Q: The target is an ArsR family transcriptional regulator from Bacteroidota.

Target sequence: MNTKKHLPMCGTQIDRATRMVRAYKHPNRYEIIGRLLRHGKLSSGEIASYLKLEEHYISEQLDILCRNGLVTVEGFGEQRYFAANEARLQVLKKCVAVFNNSASN

Starting binder: NLIKSVLAKIAIIFVYFFPKFKYTKENVKKTVKKNPKEGKKFIEEIFDLFDDEEEKEIAKKILEKIEEDDEILDLLLKFIKKAQKAKKN

This is the structural model for those sequences.
């Protein structure tokens, strides 16, 4: 059992959060997430078609998003479908909401 | 009051990204001391999302002063307490 929940924050936890934010900031990765939030599960080919980008490039971006916890993959082989990790994205959405409210003032 | 606005944003960011952390004066000082570059990098990446250079610079200054200025840390902890209460509701 892992009982480390109440330990002080370590550099690895902070660095992981930084990497997640960096993965989110890229324009194409932001658009991928937007498509997944609107349409639900999509294949890499479907995402490539929506964004008019090469499927190999989209697959590379999806790998970055998956490694950083912003996207999940379901299925196997050529039937793989990707979905936004809505629990993780809620943290980023809250940050956006806070800054948008402040900016309008 | 721009400083208070930035402190409130920092508090919300920390509470949402690190909800299991025990936010005490001692723990915050220890974390900042052990991870001086990591905290600044994280805040820079977050504030870059919103393209607000003035608030980003203030946030960096706040993080630099946390170890040595108990008044700034006390105020940040007040905002963290508010953010934790708001998150539960």
């Amino acid at each position: 059992m892992n009982t480390k929940k109440h330990l002080p924050m370590c550099g690895t936890q902070i660095d992981r959060a930084t990497r997640m934010v960096r993965a989110y900031k890229h324009p194409n990765r932001y658009e991928i997430i937007g498509r997944l939030l609107r349409h639900g599960k999509l294949s890499s080919g479907e995402i490539a078609s929506y964004l008019k980008l090469e499927e190999h490039y989209i697959s590379e971006q999806l790998d970055i998003l998956c490694r950083n916890g912003l996207v999940t993959v379901e299925g196997f082989g050529e039937q793989r479908y990707f979905a936004a990790n809505e629990a993780r994205l809620q943290v980023l959405k809250k940050c956006v909401a806070v800054f948008n409210n402040s900016a309008s003032n | 009051n721009l400083i208070k606005s930035v402190l409130a944003k920092i508090a919300i960011i920390f509470v949402y990204f690190f909800p299991k952390f025990k936010y005490t004066k001692e723990n915050v000082k220890k974390t900042v001391k052990k991870n001086p570059k990591e905290g600044k990098k994280f805040i820079e990446e977050i504030f870059d999302l919103f393209d607000d250079e003035e608030e980003k610079e203030i946030a960096k200054k706040i993080l630099e002063k946390i170890e040595e200025d108990d008044e700034i840390l006390d105020l940040l902890l007040k905002f963290i307490k508010k953010a934790q209460k708001a998150k539960k509701n």

A: Every structure and binding outcome here comes from computation, not measurement.

Q: Is there any binding penalty from F42H with L49F?

A: Yes, a large predicted penalty. In the starting design, our reference, binder Phe42 rests against target Ile14 and Ala17, and Leu49 against target Val21, Tyr24 and Lys25. Histidine is more polar and phenylalanine bulkier than what each replaces, so either could disturb the fit, but the variant has no reliable pose to check.

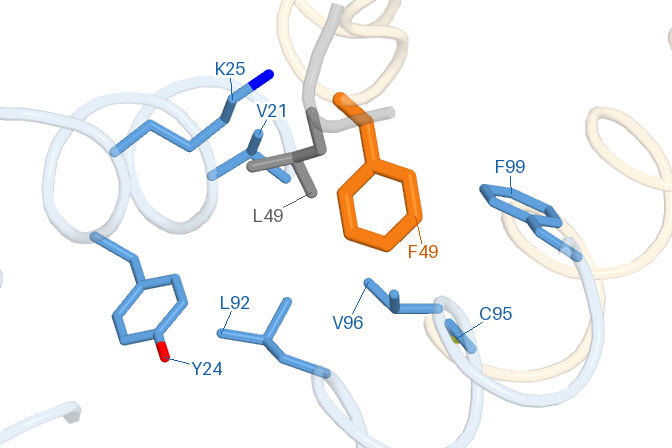
L49F near target Val21, Tyr24 and Lys25, with the old side chain gray, the new one orange and target residues blue. These views use one predicted model apiece and draw its polar contacts as dashes; the text follows the consensus of the predictions, so the two can differ.

Q: Does F21L strengthen or weaken the complex?

A: It weakens the modelled complex greatly. Phe21, in a binder loop, covers target Pro8 and Met9. The variant cannot be placed confidently, but leucine is also hydrophobic, so the ring's size or flat face probably matters.

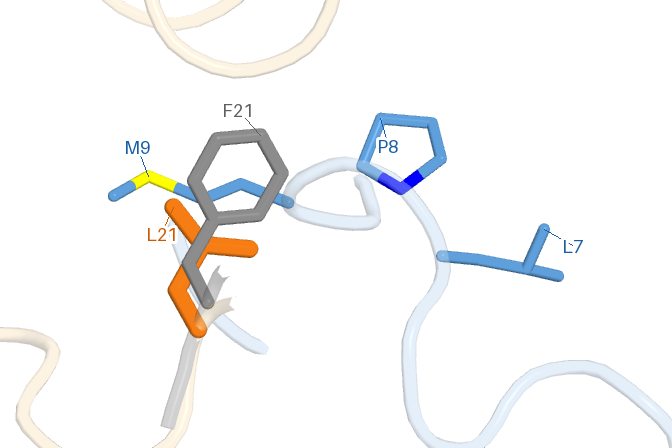
F21L beside target Pro8 and Met9.

Q: Do F18Y and F50Y bring about stronger binding than the reference?

A: No, predicted binding weakens. Binder loop residue 18 keeps target Met9 and Ile14 but trades Ala17 for Gln13. Residue 50 keeps target Phe99 and loses Cys95 and Val96. Binder Lys41 picks up target Thr18, yet the added hydroxyls may suit these nonpolar patches poorly.

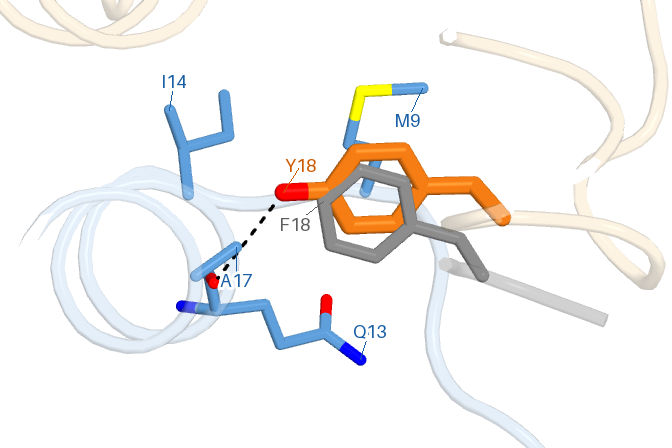
F18Y among target Met9, Gln13, Ile14 and Ala17.

Q: Does the variant with F17L and I46N represent an improvement?

A: No, a severe predicted regression, with no dependable pose. Phe17, on the binder's first helix, sits among target Ala17, Met20, Val21, Val91 and Cys95, while Ile46 meets target Val21 and Phe99. Shrinking one and making the other polar could each undermine this hydrophobic center.

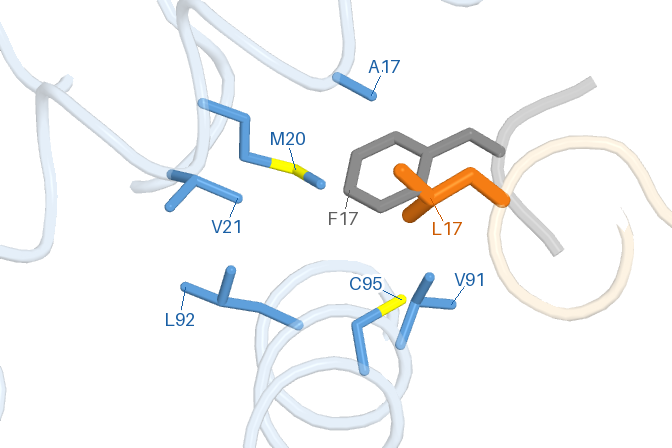
F17L among target Ala17, Met20, Val21, Val91 and Cys95.

Q: Do F18I and E55Y impair binding?

A: Yes, binding is expected to suffer. Binder Phe18 lies against target Met9, Ile14 and Ala17, whereas Glu55 only grazes target Phe99. The lost ring is the likelier cause, though paired mutations and an uncertain pose leave that open.

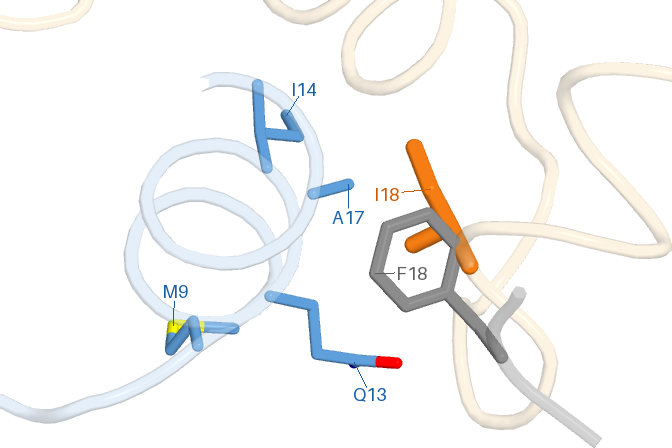
F18I near target Met9, Ile14 and Ala17.

Q: Is E45R an upgrade?

A: No, a steep predicted downgrade. Glu45, on the binder's third helix, touches target Thr18 and Val21 and forms salt bridges with target Arg22 and Lys25. No convincing pose emerges, but arginine would presumably turn that attraction into repulsion.

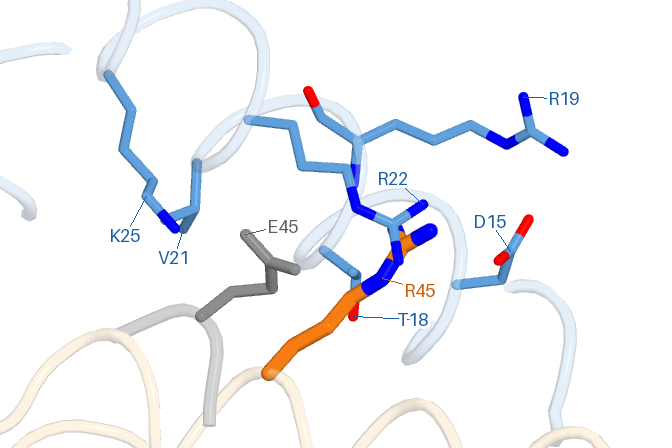
E45R overlaid on the earlier design's pose, near target Arg22 and Lys25.

Q: Does T31K carry a binding penalty?

A: Yes, a heavy one in the prediction. Thr31, on the binder's second helix, touches target Met9. A long, charged lysine may fit badly there, although the variant's placement is too uncertain to tell.

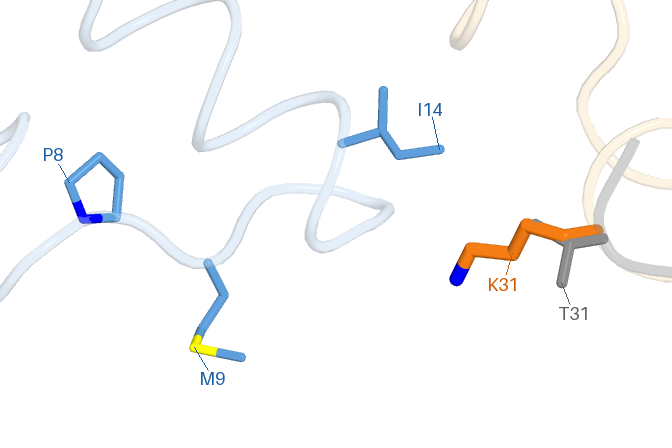
T31K near target Pro8, Met9 and Ile14.

Q: Is the complex stronger or weaker with E38P and F50M?

A: Much weaker, as modelled, with no trustworthy pose. Binder Glu38 contacts target Ile14, and Phe50 contacts target Cys95, Val96 and Phe99. Proline could distort the third helix, but its effect cannot be separated from methionine's.

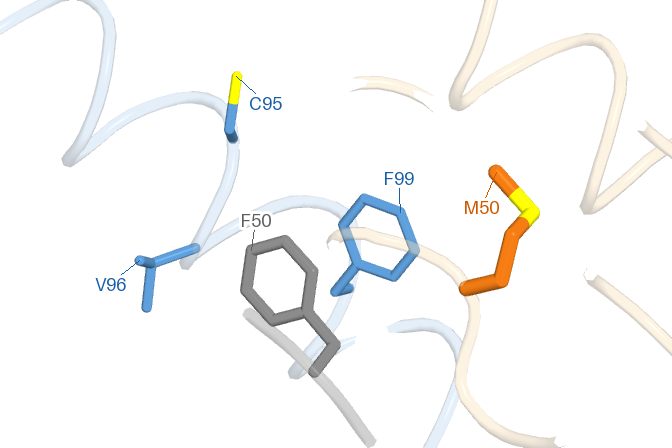
F50M overlaid on the earlier design's pose, near target Cys95, Val96 and Phe99.

Q: Do E38K and F50K give stronger binding than the reference?

A: Yes, stronger binding is predicted, and this becomes the reference. Binder Lys38 keeps target Ile14, adds Gly11 and forms a salt bridge with Asp15, which glutamate would repel. Lys50 gives up target Cys95 and Val96, keeps Phe99 and hydrogen-bonds to Asn100. Elsewhere, binder Ile13 shifts from target Phe99 to Cys95, and Phe42 loses target Ile14. Either new polar interaction could account for the gain.

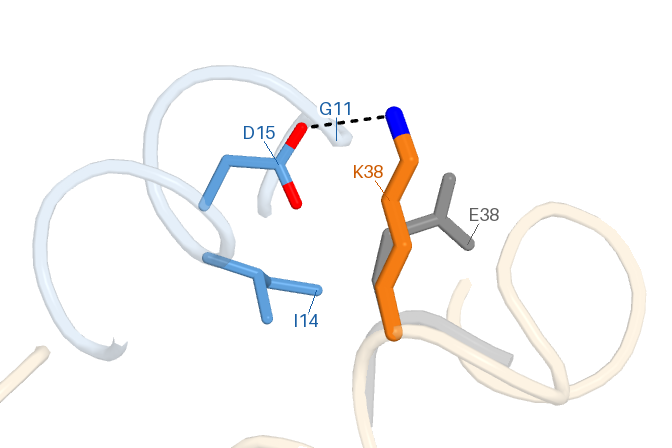
E38K beside target Gly11, Ile14 and Asp15.

Q: Are K41V and E45D an improvement?

A: No, a computed regression. Binder position 41 only brushes target Thr18 and Arg22 either way. Asp45 retains the salt bridges to target Arg22 and Lys25 but loses the Val21 contact and a backbone hydrogen bond with Lys25. This suggests that glutamate's reach matters along with its charge.

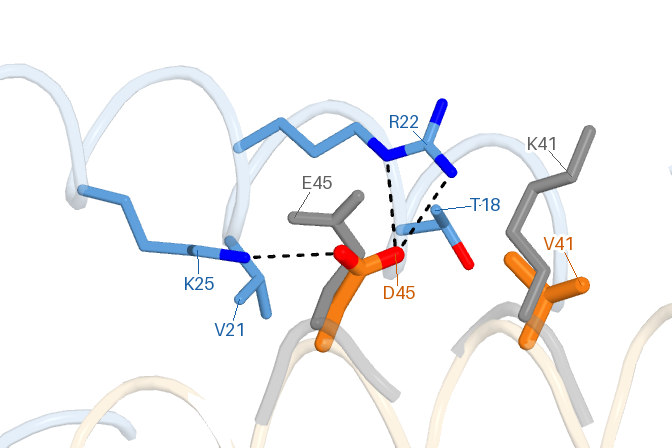
E45D and K41V near target Thr18, Val21, Arg22 and Lys25.

Q: Is binding impaired by F18L with N27G?

A: Yes, predicted binding is badly impaired, and the pose is unresolved. Leucine may cover target Met9, Ile14 and Ala17 less well than binder Phe18 does. Binder Asn27 has no lasting target contact, but glycine could loosen its helix.

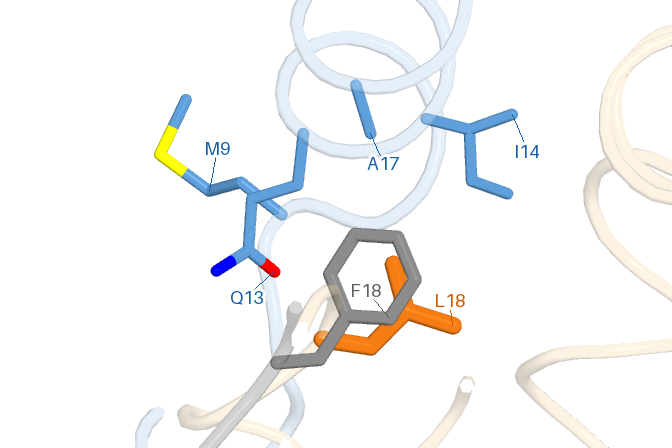
F18L near target Met9, Ile14 and Ala17.

Q: Does E45I count as an upgrade?

A: No, a major predicted downgrade, without a credible pose. Isoleucine cannot replace binder Glu45's salt bridges to target Arg22 and Lys25, so even removing the charge without reversing it appears costly.

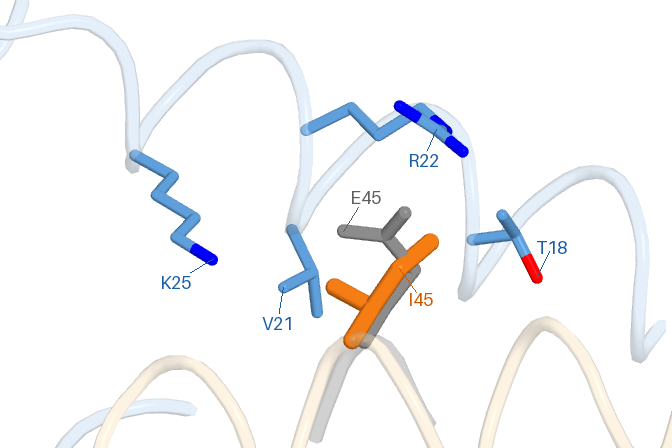
E45I near target Val21, Arg22 and Lys25.

Q: Any binding penalty from F47W?

A: None; it's a predicted bonus, and the mutation joins the reference. Binder Trp47, on the third helix, leans on target Phe99 just as phenylalanine does, and Glu45 regains target Thr18. The larger ring may offer more hydrophobic surface, though the contacts alone say little.

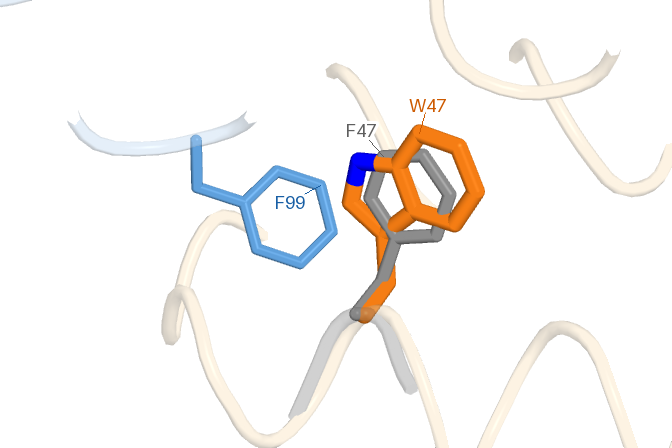
F47W beside target Phe99.

Q: Does F17M strengthen or weaken the complex?

A: It does neither in the prediction, so the reference stands. Binder Met17 keeps target Ala17, Met20 and Cys95 but loses Val21 and Val91, and Leu49 loses target Tyr24. A flexible hydrophobic chain seems to fill this pocket adequately.

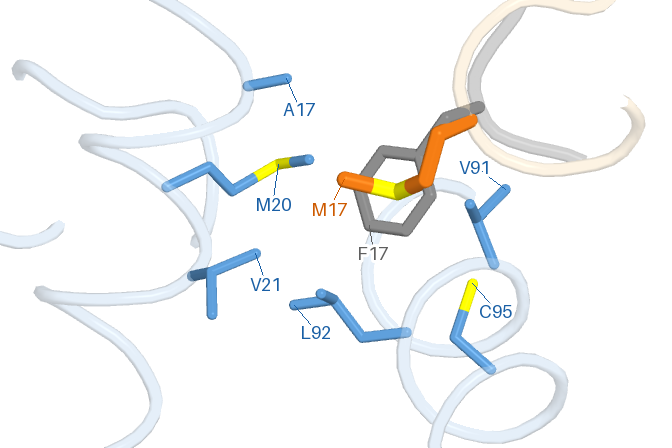
F17M among target Ala17, Met20, Val21, Val91 and Cys95.

Q: Does stronger binding result from F42R and E45K?

A: No, expected binding falls sharply, and no pose is reliable. Arginine replaces binder Phe42's nonpolar contact with target Ala17, while lysine puts positive charge where Glu45 pairs with target Arg22 and Lys25. The latter echoes E45R, though both mutations may contribute.

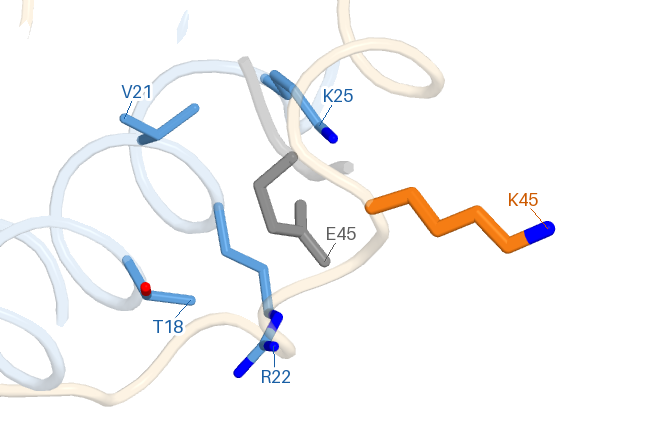
E45K overlaid on the earlier design's pose, near target Arg22 and Lys25.

Q: Does F17M with D51G represent an improvement?

A: Yes, a predicted improvement, and both are carried forward. Binder Met17 now touches target Ala17, Met20 and Val91. Gly51 skims target Phe99, whereas aspartate makes no stable contact. Binder Leu49 and Lys50 gain target Val96, and Ile13 gains Val98, while Ile46 loses target Phe99 and Glu45 its backbone hydrogen bond. Since F17M alone is neutral, D51G appears to make the difference, by itself or with methionine, perhaps by letting its loop settle closer.

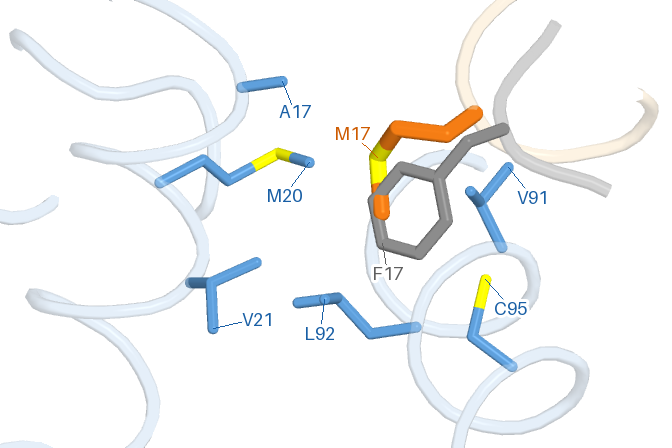
F17M near target Ala17, Met20 and Val91.

Q: Do I12A and K22N impair binding?

A: No, modelled binding is left intact, and the reference stays. Binder Ala12 retains only a trace of isoleucine's contact with target Val98, and binder position 22 has no persistent contact either way. Binder Ile13 gains target Phe99 and Tyr16 gains Cys95, which may compensate.

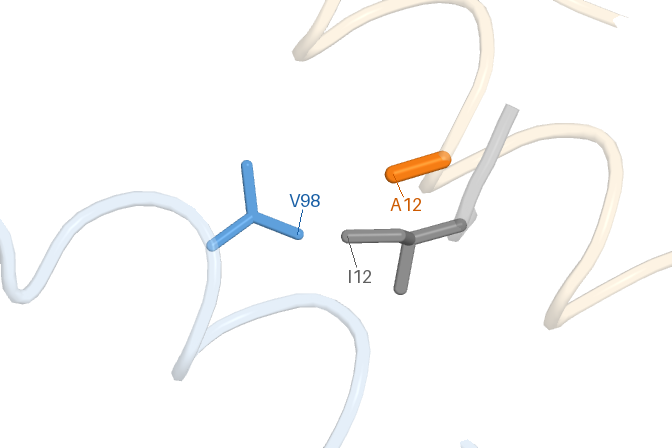
I12A beside target Val98.

Q: Which design is best overall?

A: The one carrying F17M, E38K, F47W, F50K and D51G. Its interface is confidently modelled, and it is predicted to bind far better than the start.

Final binder: NLIKSVLAKIAIIFVYMFPKFKYTKENVKKTVKKNPKKGKKFIEEIWDLKGDEEEKEIAKKILEKIEEDDEILDLLLKFIKKAQKAKKN

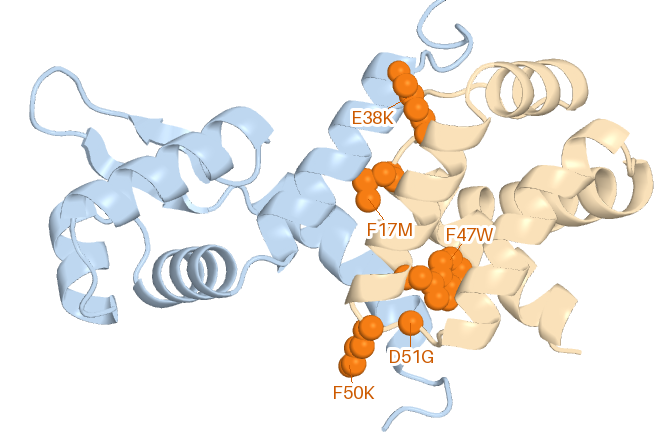
The whole final complex, with the target pale blue, the binder pale orange and side chains that differ from the start as orange spheres.

Q: What does this target want from a binder?

A: The predictions favor a hydrophobic center bordered by matched charges. On the binder, that means phenylalanine at 18 and 21 over the target's Met9 region, methionine or phenylalanine at 17 by target Ala17 and Met20, and tryptophan at 47 against target Phe99. Nonpolar Phe42, Ile46 and Leu49 seem worth keeping, though they change only in paired mutations.

Around that center, they favor binder Glu45 facing target Arg22 and Lys25, Lys38 and Lys50 together reaching target Asp15 and Asn100, and glycine at 51 alongside Met17. They disfavor positive or nonpolar side chains at binder position 45, leucine at 21, lysine at 31 and, less certainly, aspartate at 45 or any of the tested replacements for Phe18.